# An antibody Fv against the ribosome-binding protein YggL

The starting design was an antibody Fv lying across a helix of the bacterial 50S ribosome-binding protein YggL and reaching into the neighbouring loops. All structures and outcomes here came from computation, and none was measured experimentally.

Target: MLKTLEIHNKKKRLRKKLYLGEFAIYGFEFNCKVNTNTEEELDKFLDDIIDLVERRALVVAGGGEPENFDMFVCSSYRYGSVTEEDRNAFAKWLSNHSLVSEMTISELVDVNYGI

Starting design: VH: QVQLVQSGAEVKKPGESVKVSCKASGYTFTSYYMHWVRQAPGQGLEWMGWIYPQKGKTQYNEKFKGRVTITADKSTSTAYMELSSLRSEDTAVYYCARRENNNRYWGQGTTVTVSS VL: DIQMTQSPSSLSASVGDRVTITCKASQNIYYALAWYQQKPGKAPKLLISSADDLQSGVPSRFSGSGSGTDFTLTISSLQPEDFATYFCQQYLNGSSTFGQGTKVEIK

A model of the two together, with the target as the first chain:
């Protein structure tokens, strides 16, 4: 509950920040169901996401429950936009994960195009 | 290390049922999905379903739903596939397979022949 | 249900030839695609997972490419031991569908 609220708040704040900079900042969203059977499996899944974003100098915001994770991935504002290579790495990781089902991943979106 | 050892060949008549076993060793049986796949003579592979032994949760290929039952016995690390109302087109080699993210482990296959 | 259409169903080739086999998925499967080699009387052998991840012990003449709906297996220089049947498999979201297979024969 508290983590979900904090993540959602960061997601909103991130979107406003990117809009104000007039930089073409690209990000993407993903949504999935994680078929965890123990808290340890869920914790490992979350840790693996954090490792993936950190290795690529990205940040992630969002959250939810195992039945419906909704995440937004963007570059740290200091390093620019997410690339297609970053998005493809996530798509490949998610689609290959044995615990993940019902996944979707968006195209790269310019957060400043008026939505 | 990882081994999946299946029960022996079966000969059945139309209308009967068959139950194939797959005994797992070399890993934590309850932590991985076990799949069943069959292959008719001269034909391709056909996924039948999976079981997650920890919880007994299953998913079946719609083609076989109603005729296939996949179960697991955690105490013996053994998965089972039972196919009922057998027809001649069910003649095939039946495989169990364990999937993990980057690896696949297959049983040796069990030949089931359905003939009058 | 995700359909996998594999092409060609068979081909004849000589040792040293470059061989290309394709699979098309009926809907986006991202990278959830594997390639298998199968010889008569044996269980399938995994060659490639996640569209392009070559399995340990598989020769580097095998490669995979593609994402989404269109995928390709390439054998850069065919060897005598490569005459076999090749299958693709989609495994998105836990379910699975196999292509019908491509038989690679000696010319």
């Amino acid at each position: 509950m508290l983590k979900t609220l904090e993540i959602h708040n960061k997601k909103k704040r991130l979107r406003k920040k990117l809009y104000l900079g007039e930089f073409a900042i690209y990000g993407f969203e993903f949504n999935c169901k994680v078929n965890t059977n123990t808290e340890e499996e869920l914790d490992k899944f979350l840790d693996d996401i954090i490792d993936l974003v950190e290795r690529r100098a990205l940040v992630v915001a969002g959250g939810g429950e195992p039945e419906n994770f909704d995440m937004f991935v963007c570059s740290s504002y200091r390093y620019g936009s997410v690339t297609e290579e970053d998005r493809n790495a996530f798509a490949k990781w998610l689609s290959n994960h044995s615990l993940v089902s019902e996944m979707t991943i968006s195209e790269l979106v310019d957060v400043n195009y008026g939505i | 290390q990882v081994q999946l050892v299946q029960s022996g060949a079966e000969v059945k008549k139309p209308g009967e049922s068959v139950k194939v076993s797959c005994k797992a060793s070399g890993y934590t049986f309850t932590s991985y999905y076990m799949h069943w796949v069959r292959q008719a003579p001269g034909q391709g592979l056909e996924w039948m379903g999976w079981i997650y032994p920890q919880k007994g949760k299953t998913q079946y290929n719609e083609k076989f739903k109603g005729r296939v039952t996949i179960t697991a016995d955690k105490s013996t690390s053994t998965a089972y596939m039972e196919l009922s109302s057998l027809r001649s087109e069910d003649t095939a080699v039946y495989y169990c397979a364990r999937r993990e993210n980057n690896n696949r482990y297959w049983g040796q296959g069990t030949t089931v022949t359905v003939s009058s | 249900d995700i359909q996998m259409t594999q092409s060609p169903s068979s081909l004849s080739a000589s040792v040293g030839d470059r061989v290309t086999i394709t699979c098309k998925a009926s809907q986006n499967i991202y990278y959830a695609l594997a390639w298998y080699q199968q010889k008569p009387g044996k269980a399938p052998k995994l060659l490639i997972s996640s569209a392009d991840d070559l399995q340990s012990g598989v020769p580097s003449r095998f490669s995979g490419s593609g994402s989404g709906t269109d995928f390709t297996l390439t054998i850069s220089s065919l060897q005598p031991e490569d005459f076999a049947t090749y299958f693709c498999q989609q495994y998105l979201n836990g379910s699975s569908t196999f292509g019908q297979g491509t038989k690679v024969e000696i010319k």

Numbering runs sequentially along each chain, and binder residues are labelled heavy or light.

The light chain covered the helix. Light Tyr31 lay against target Asn88, Ala91 and Lys92, light Ala32 met Ser95, light Asp52 and Asp53 formed salt bridges with Lys92, and light Tyr91 hydrogen-bonded to Asn96. Light Tyr30, Leu92 and Asn93 extended onto the target loop from Ser101 to Ile105. Heavy CDR-H3 hydrogen-bonded to target Asn96 and Ser98, while CDR-H2 reached Asn37 and Glu41.

Each step was made on the best design so far, the incumbent, and compared with it.

## CDR-H2 and the light-chain loops

Step 1, heavy Tyr52→Glu + heavy Arg104→Phe + light Ile29→Val + light Leu92→Phe, was predicted to boost binding and became the incumbent. Heavy Glu52 kept the hydrogen bond to target Asn37 but lost that to Glu41. Light Phe92 offered a broader hydrophobic face to the same Ser95 and Met103, and the other two positions made little or no contact. Nearby, light Tyr31 gained a backbone hydrogen bond to target Asn96, while heavy Asn102 traded its bond there for packing. No single substitution could be credited.

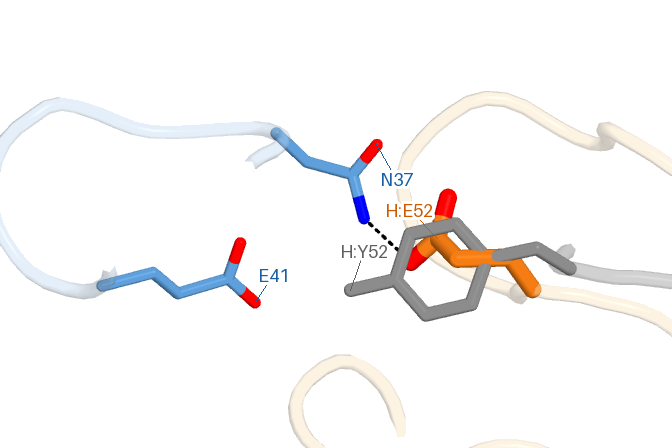
Heavy Tyr52→Glu beside target Asn37 and Glu41, with the old side chain gray, the new one orange and target residues blue. Each close-up shows one of several predicted models, with close polar atoms joined by dashes; the text counts only contacts that most of the models share.

With heavy Glu52→Tyr + light Val29→Ile + light Tyr30→Gln + light Tyr91→Arg, step 2 was predicted to bind far worse, and no reliable pose emerged. Two substitutions merely restored starting residues, so suspicion fell on the lost rings: light Tyr30 had covered target Ser95, Met103 and Ile105, and light Tyr91 had held Asn96.

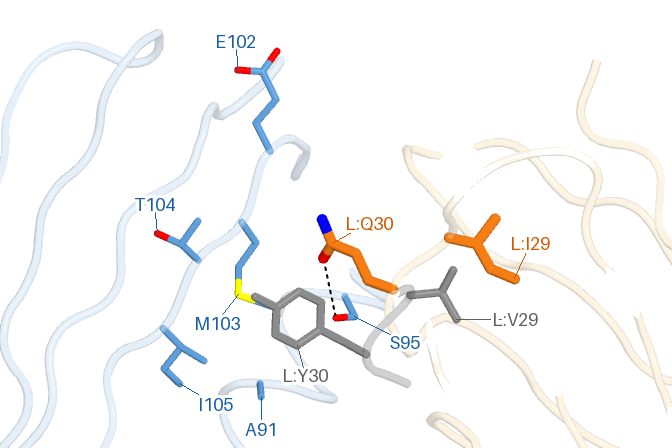
Light Tyr30→Gln and Val29→Ile near target Ser95, Met103 and Ile105.

Step 3, heavy Lys55→Arg + light Ala32→Val, was strongly disfavored by the calculation, which could not place the Fv with confidence. Heavy Lys55 had rested on target Asn37, and light Ala32 on Ser95. Both replacements were bulkier, and either may have crowded its site.

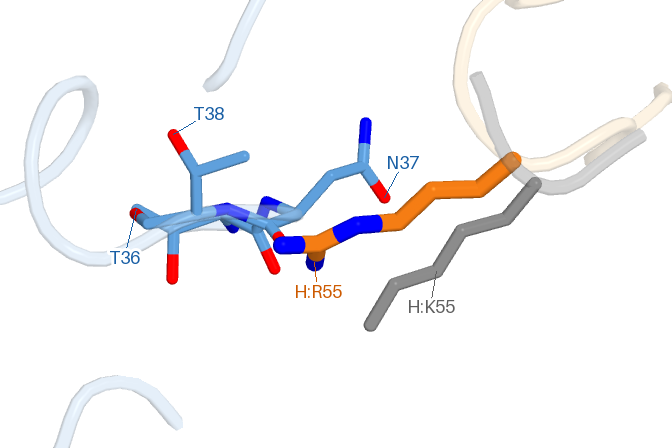
Heavy Lys55→Arg, overlaid on the earlier pose, beside target Thr36, Asn37 and Thr38.

In step 4, light Leu33→Phe, the modelled interface improved, and the substitution was kept. Neither side chain steadily touched the target, although heavy Gln54 now packed against Asn37. The contacts offered no direct explanation; the larger ring may have adjusted the support beneath CDR-L1.

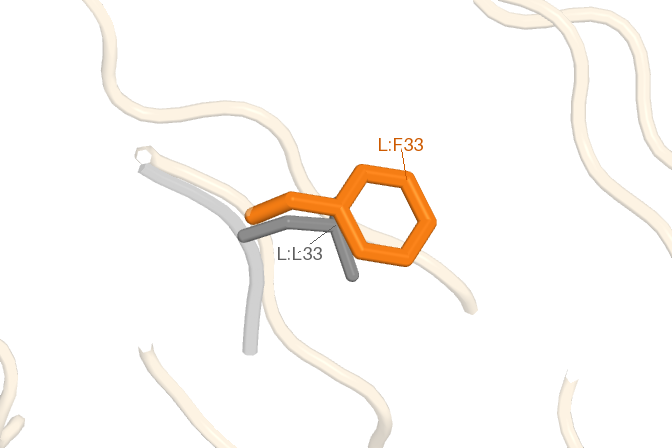
Light Leu33→Phe, with no target residue close enough to draw.

## CDR-H3, the light chain and the end of the helix

Step 5 combined heavy Asn101→Thr + light Asp53→Asn + light Phe92→Tyr + light Asn93→Gly and was predicted to diminish binding sharply. The pose became uncertain. The substitutions removed a charge paired with target Lys92, added a hydroxyl near Met103, and replaced side chains that had engaged Ser98 and Ser101.

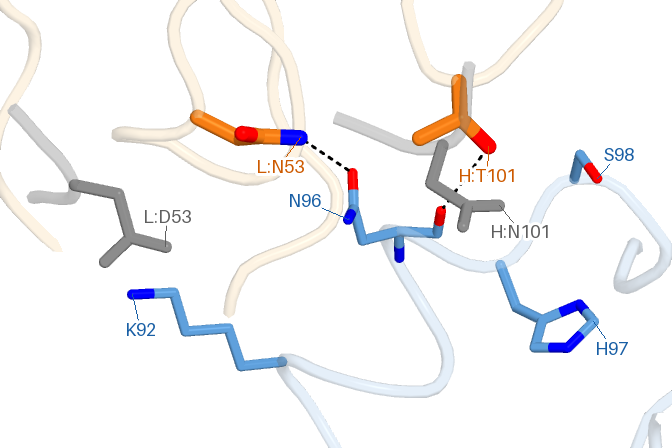
Heavy Asn101→Thr and light Asp53→Asn with target Lys92, Asn96 and Ser98.

Heavy Arg99→Thr + heavy Asn101→Thr, in step 6, left predicted binding about the same, and the incumbent stayed. Heavy Arg99 by then only grazed the target, and threonine made no steady contact there. Heavy Thr101 gave up the hydrogen bonds to target Ser98 and packed on Asn96, which heavy Asn102 released. Those bonds therefore seemed dispensable, pointing to the light-chain changes as the likelier trouble in step 5.

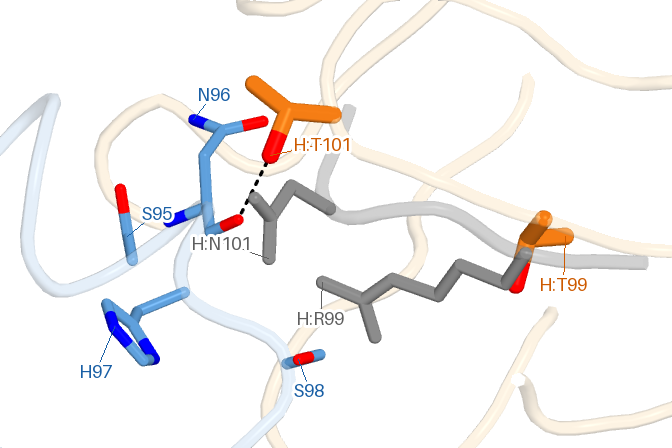
Heavy Asn101→Thr and Arg99→Thr facing target Ser95 through Ser98.

After light Ala32→Ser + light Asn93→Arg in step 7, the modelled interface deteriorated severely, leaving no dependable pose. Serine put a hydroxyl where a methyl had met target Ser95. Arginine put a long, charged chain where asparagine had touched Ser101 and bonded to the Glu102 backbone. Either could have been responsible.

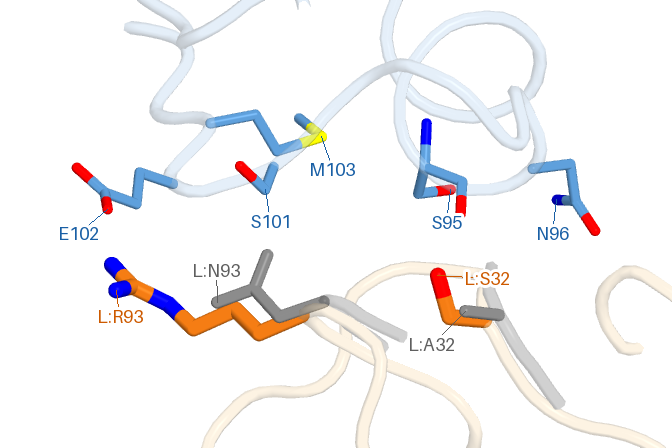
Light Asn93→Arg and Ala32→Ser, overlaid on the earlier pose, near target Ser95, Ser101 and Glu102.

Step 8, heavy Asn102→Asp + light Ser96→Thr, was favored by the calculation and carried forward. Heavy Asp102 packed on target Asn96 as the similarly shaped asparagine had, light Thr96 made no steady contact, and heavy Gln54 let go of Asn37. These contacts did not account for the gain.

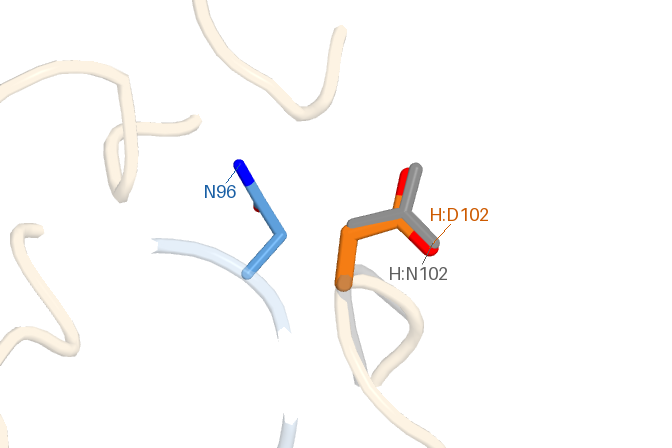
Heavy Asn102→Asp against target Asn96.

## The helix face and the Asn37 loop

For step 9, heavy Tyr33→Lys + light Tyr31→Leu + light Ala32→Leu + light Asp53→Leu, predicted binding fell steeply and no convincing pose remained. Heavy Tyr33 had only brushed the target. The leucines, however, removed a ring from the helix, added bulk at target Ser95 and abolished a salt bridge to Lys92, all plausible costs.

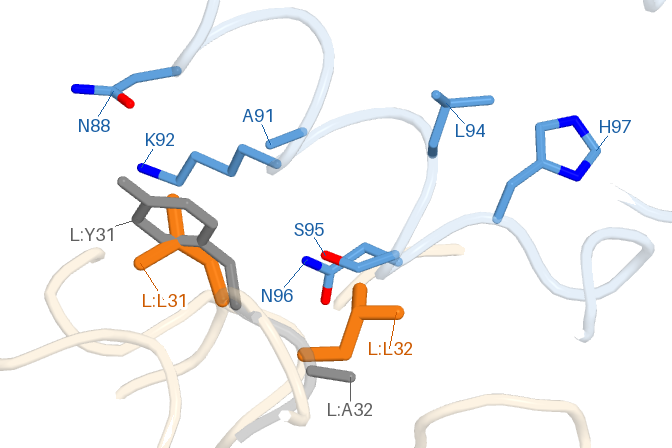
Light Tyr31→Leu and Ala32→Leu, overlaid on the earlier pose, along target Asn88, Ala91, Lys92 and Ser95.

Step 10, light Tyr31→Ala alone, was predicted to bind worse. Alanine still touched target Lys92 and kept the backbone hydrogen bond to Asn96, but lost the packing on Asn88 and Ala91 and the bond to Ser95. Heavy Glu52 also slipped off Asn37. The ring apparently mattered because it spanned a turn of helix that a methyl could not.

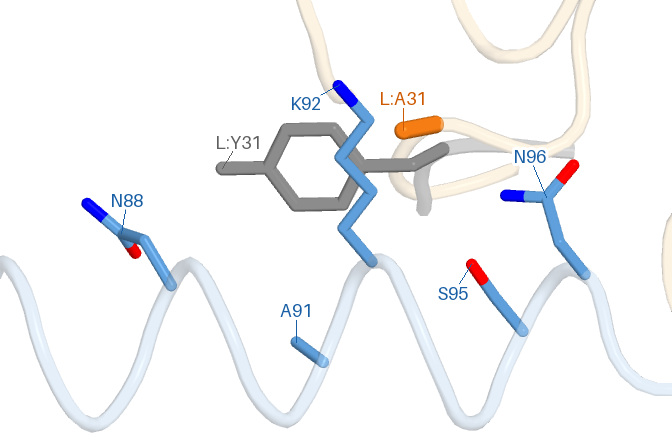
Light Tyr31→Ala against target Asn88, Ala91, Lys92, Ser95 and Asn96.

The calculation was essentially indifferent to step 11, heavy Glu52→Asn, and glutamate was retained. Asparagine hydrogen-bonded to target Asn37 where glutamate had by then only packed. Heavy Gln54 returned to Asn37, and heavy Lys55 bonded to the Thr36 backbone. Extra polar contacts here seemed to buy little, perhaps because water competes for them.

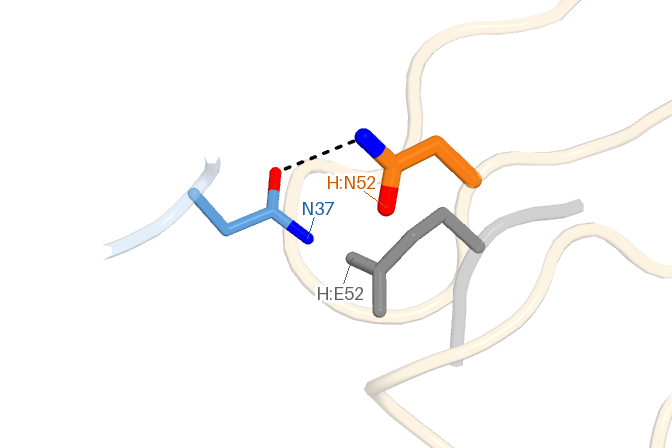
Heavy Glu52→Asn beside target Asn37.

Light Ala32→His, the sole substitution in step 12, was predicted to diminish binding drastically, and the Fv had no well-defined placement. Alanine had sat directly against target Ser95, probably leaving no room for an imidazole ring. This position alone could thus undo the modelled complex.

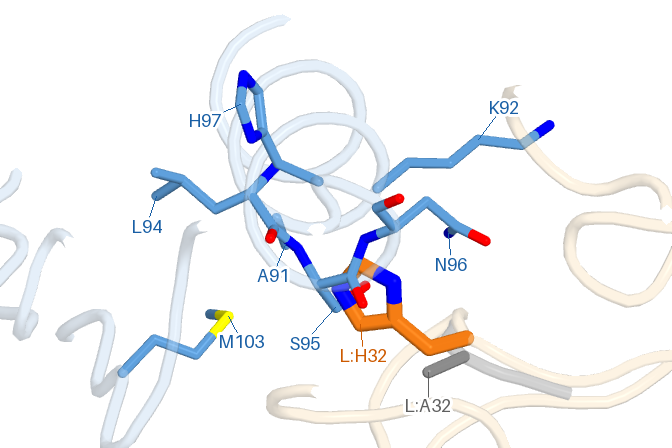
Light Ala32→His, overlaid on the earlier pose, near target Lys92, Ser95 and Asn96.

## The heavy-chain loops and the light-chain core

Step 13, heavy Glu52→Asn + heavy Gln54→Gly + heavy Asp102→Pro + light Phe33→Leu, was heavily disfavored, with no trustworthy pose. Heavy Asn52 had been neutral alone, and heavy Gln54 had only skimmed target Thr38. Likelier causes were proline constraining CDR-H3 beside target Asn96, glycine loosening CDR-H2, or the reversal of step 4.

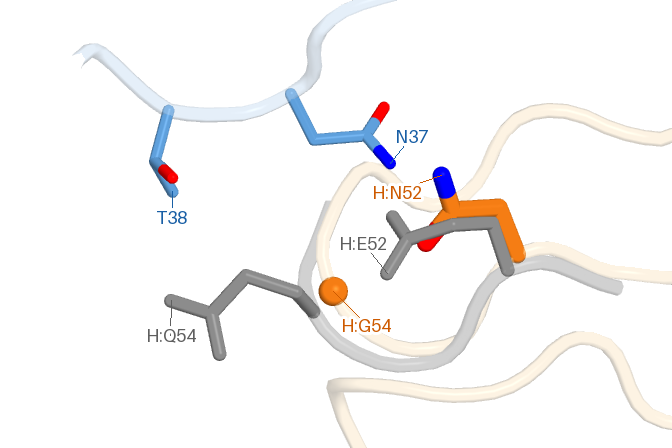
Heavy Glu52→Asn and Gln54→Gly, overlaid on the earlier pose, near target Asn37 and Thr38.

With heavy Asp102→His + light Tyr31→Thr, step 14 was predicted to bind much worse and could not be positioned reliably. Threonine was presumably too short to replace the ring on the helix. Since alanine there had preserved the pose, threonine's branching or the larger histidine beside target Asn96 may have added to the loss.

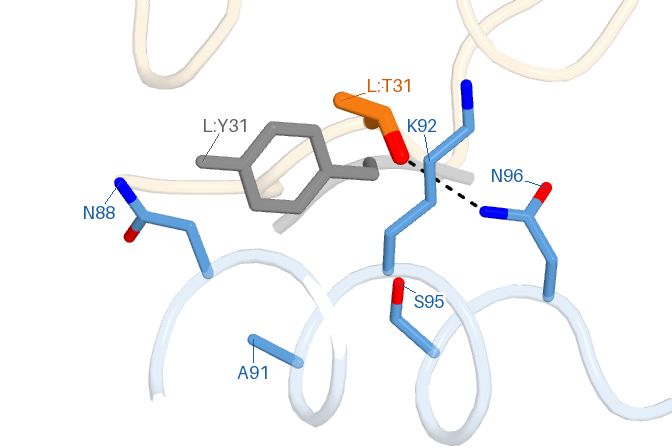
Light Tyr31→Thr facing target Asn88, Ala91, Lys92, Ser95 and Asn96.

Step 15 introduced heavy Tyr33→Phe + heavy Gln54→Gly + heavy Asn101→Gly + heavy Asp102→Pro, and the modelled interface deteriorated greatly. A pose survived, but the first two positions lost their faint contacts, heavy Gly101 kept only a backbone bond to target Ser98, and heavy Pro102 scarcely reached Asn96. Packing on target Asn37, Lys92 and Ser101 thinned, and heavy Lys57 approached the like-charged target Lys33. Altered loop shapes may have shifted the whole Fv.

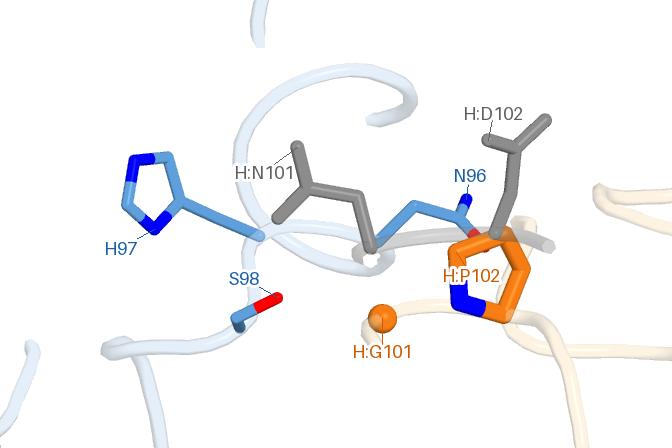
Heavy Asn101→Gly and Asp102→Pro beside target Asn96, His97 and Ser98.

In step 16, heavy Arg99→Gln + light Val29→His + light Tyr31→Asp + light Asp52→Tyr, predicted binding dropped sharply and the pose was unresolved. The first two residues had been marginal contacts. The others had supplied the ring on the helix and a salt bridge to target Lys92, and exchanging their chemistries apparently preserved neither role.

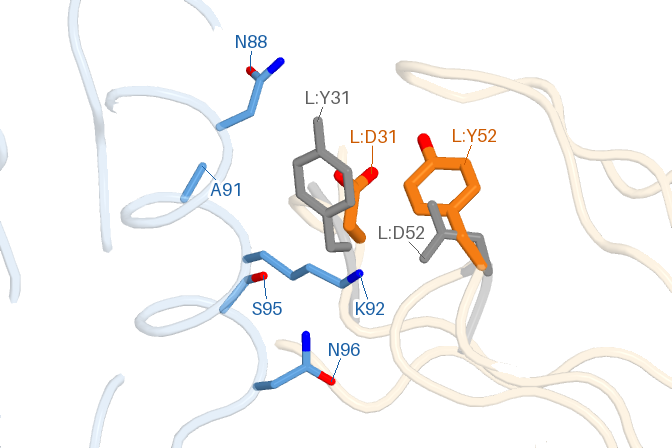
Light Tyr31→Asp and Asp52→Tyr, overlaid on the earlier pose, near target Asn88, Ala91 and Lys92.

The calculation strongly disfavored step 17, heavy Glu52→Asn + light Ala32→Pro + light Ser50→Thr + light Phe92→Leu, and gave no credible pose. Heavy Asn52 and light Leu92 had both been tolerated earlier. More suspect were proline against target Ser95 and the added methyl on light Ser50, which had packed on Lys92 and hydrogen-bonded to Asn96.

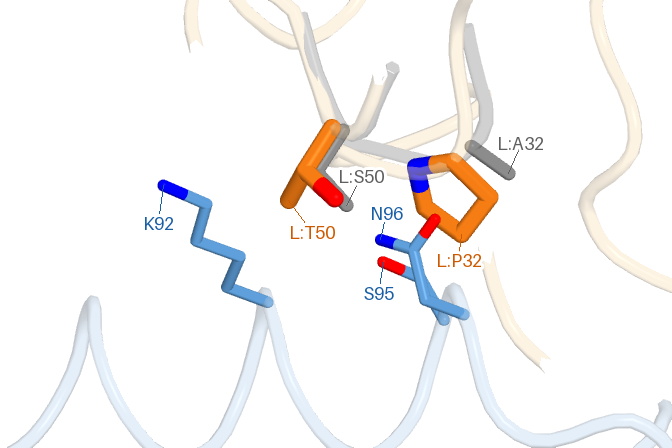
Light Ser50→Thr and Ala32→Pro, overlaid on the earlier pose, beside target Lys92, Ser95 and Asn96.

## The whole interface

The best design came from step 8 and was predicted to bind far better than the start, with a confidently modelled interface. It carried heavy Glu52, Asp102 and Phe104, and light Val29, Phe33, Phe92 and Thr96.

Final design: VH: QVQLVQSGAEVKKPGESVKVSCKASGYTFTSYYMHWVRQAPGQGLEWMGWIEPQKGKTQYNEKFKGRVTITADKSTSTAYMELSSLRSEDTAVYYCARRENDNFYWGQGTTVTVSS VL: DIQMTQSPSSLSASVGDRVTITCKASQNVYYAFAWYQQKPGKAPKLLISSADDLQSGVPSRFSGSGSGTDFTLTISSLQPEDFATYFCQQYFNGSTTFGQGTKVEIK

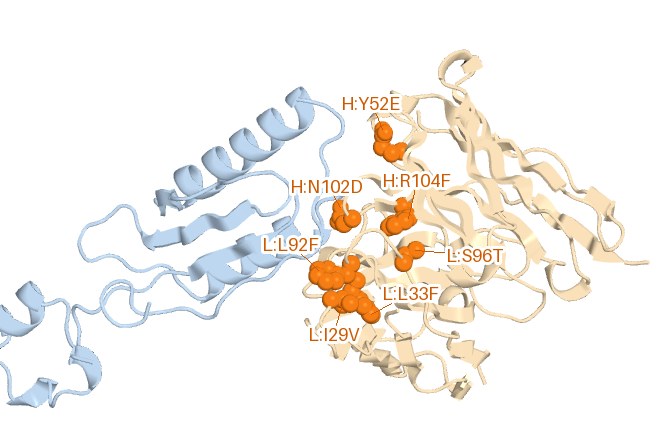
The final complex, with the target pale blue, the binder pale orange and side chains differing from the start as orange spheres.

The predictions favored a close light-chain fit around target Lys92, Ser95 and Asn96. The clearest preferences, each tested by a lone substitution, were tyrosine at light 31 to span the helix, little bulk at light 32, and phenylalanine over leucine behind them at light 33. Every variant replacing light Ala32 fared far worse, although only histidine was tested alone.

With less certainty, because they changed only in groups, the predictions favored aspartates at light 52 and 53 for target Lys92, and light Ser50, light Tyr91 and a compact heavy Asp102 around Asn96. They likewise favored rings at light 30 and 92 over target Met103, with light Asn93 bonding to the adjacent backbone. Heavy 52 accepted glutamate or asparagine, and heavy 99 and 101 tolerated threonine together.

The changes to avoid, on these predictions, were crowding target Ser95, stripping rings or acidic groups from the light-chain face, and combining glycine and proline substitutions in the heavy-chain loops.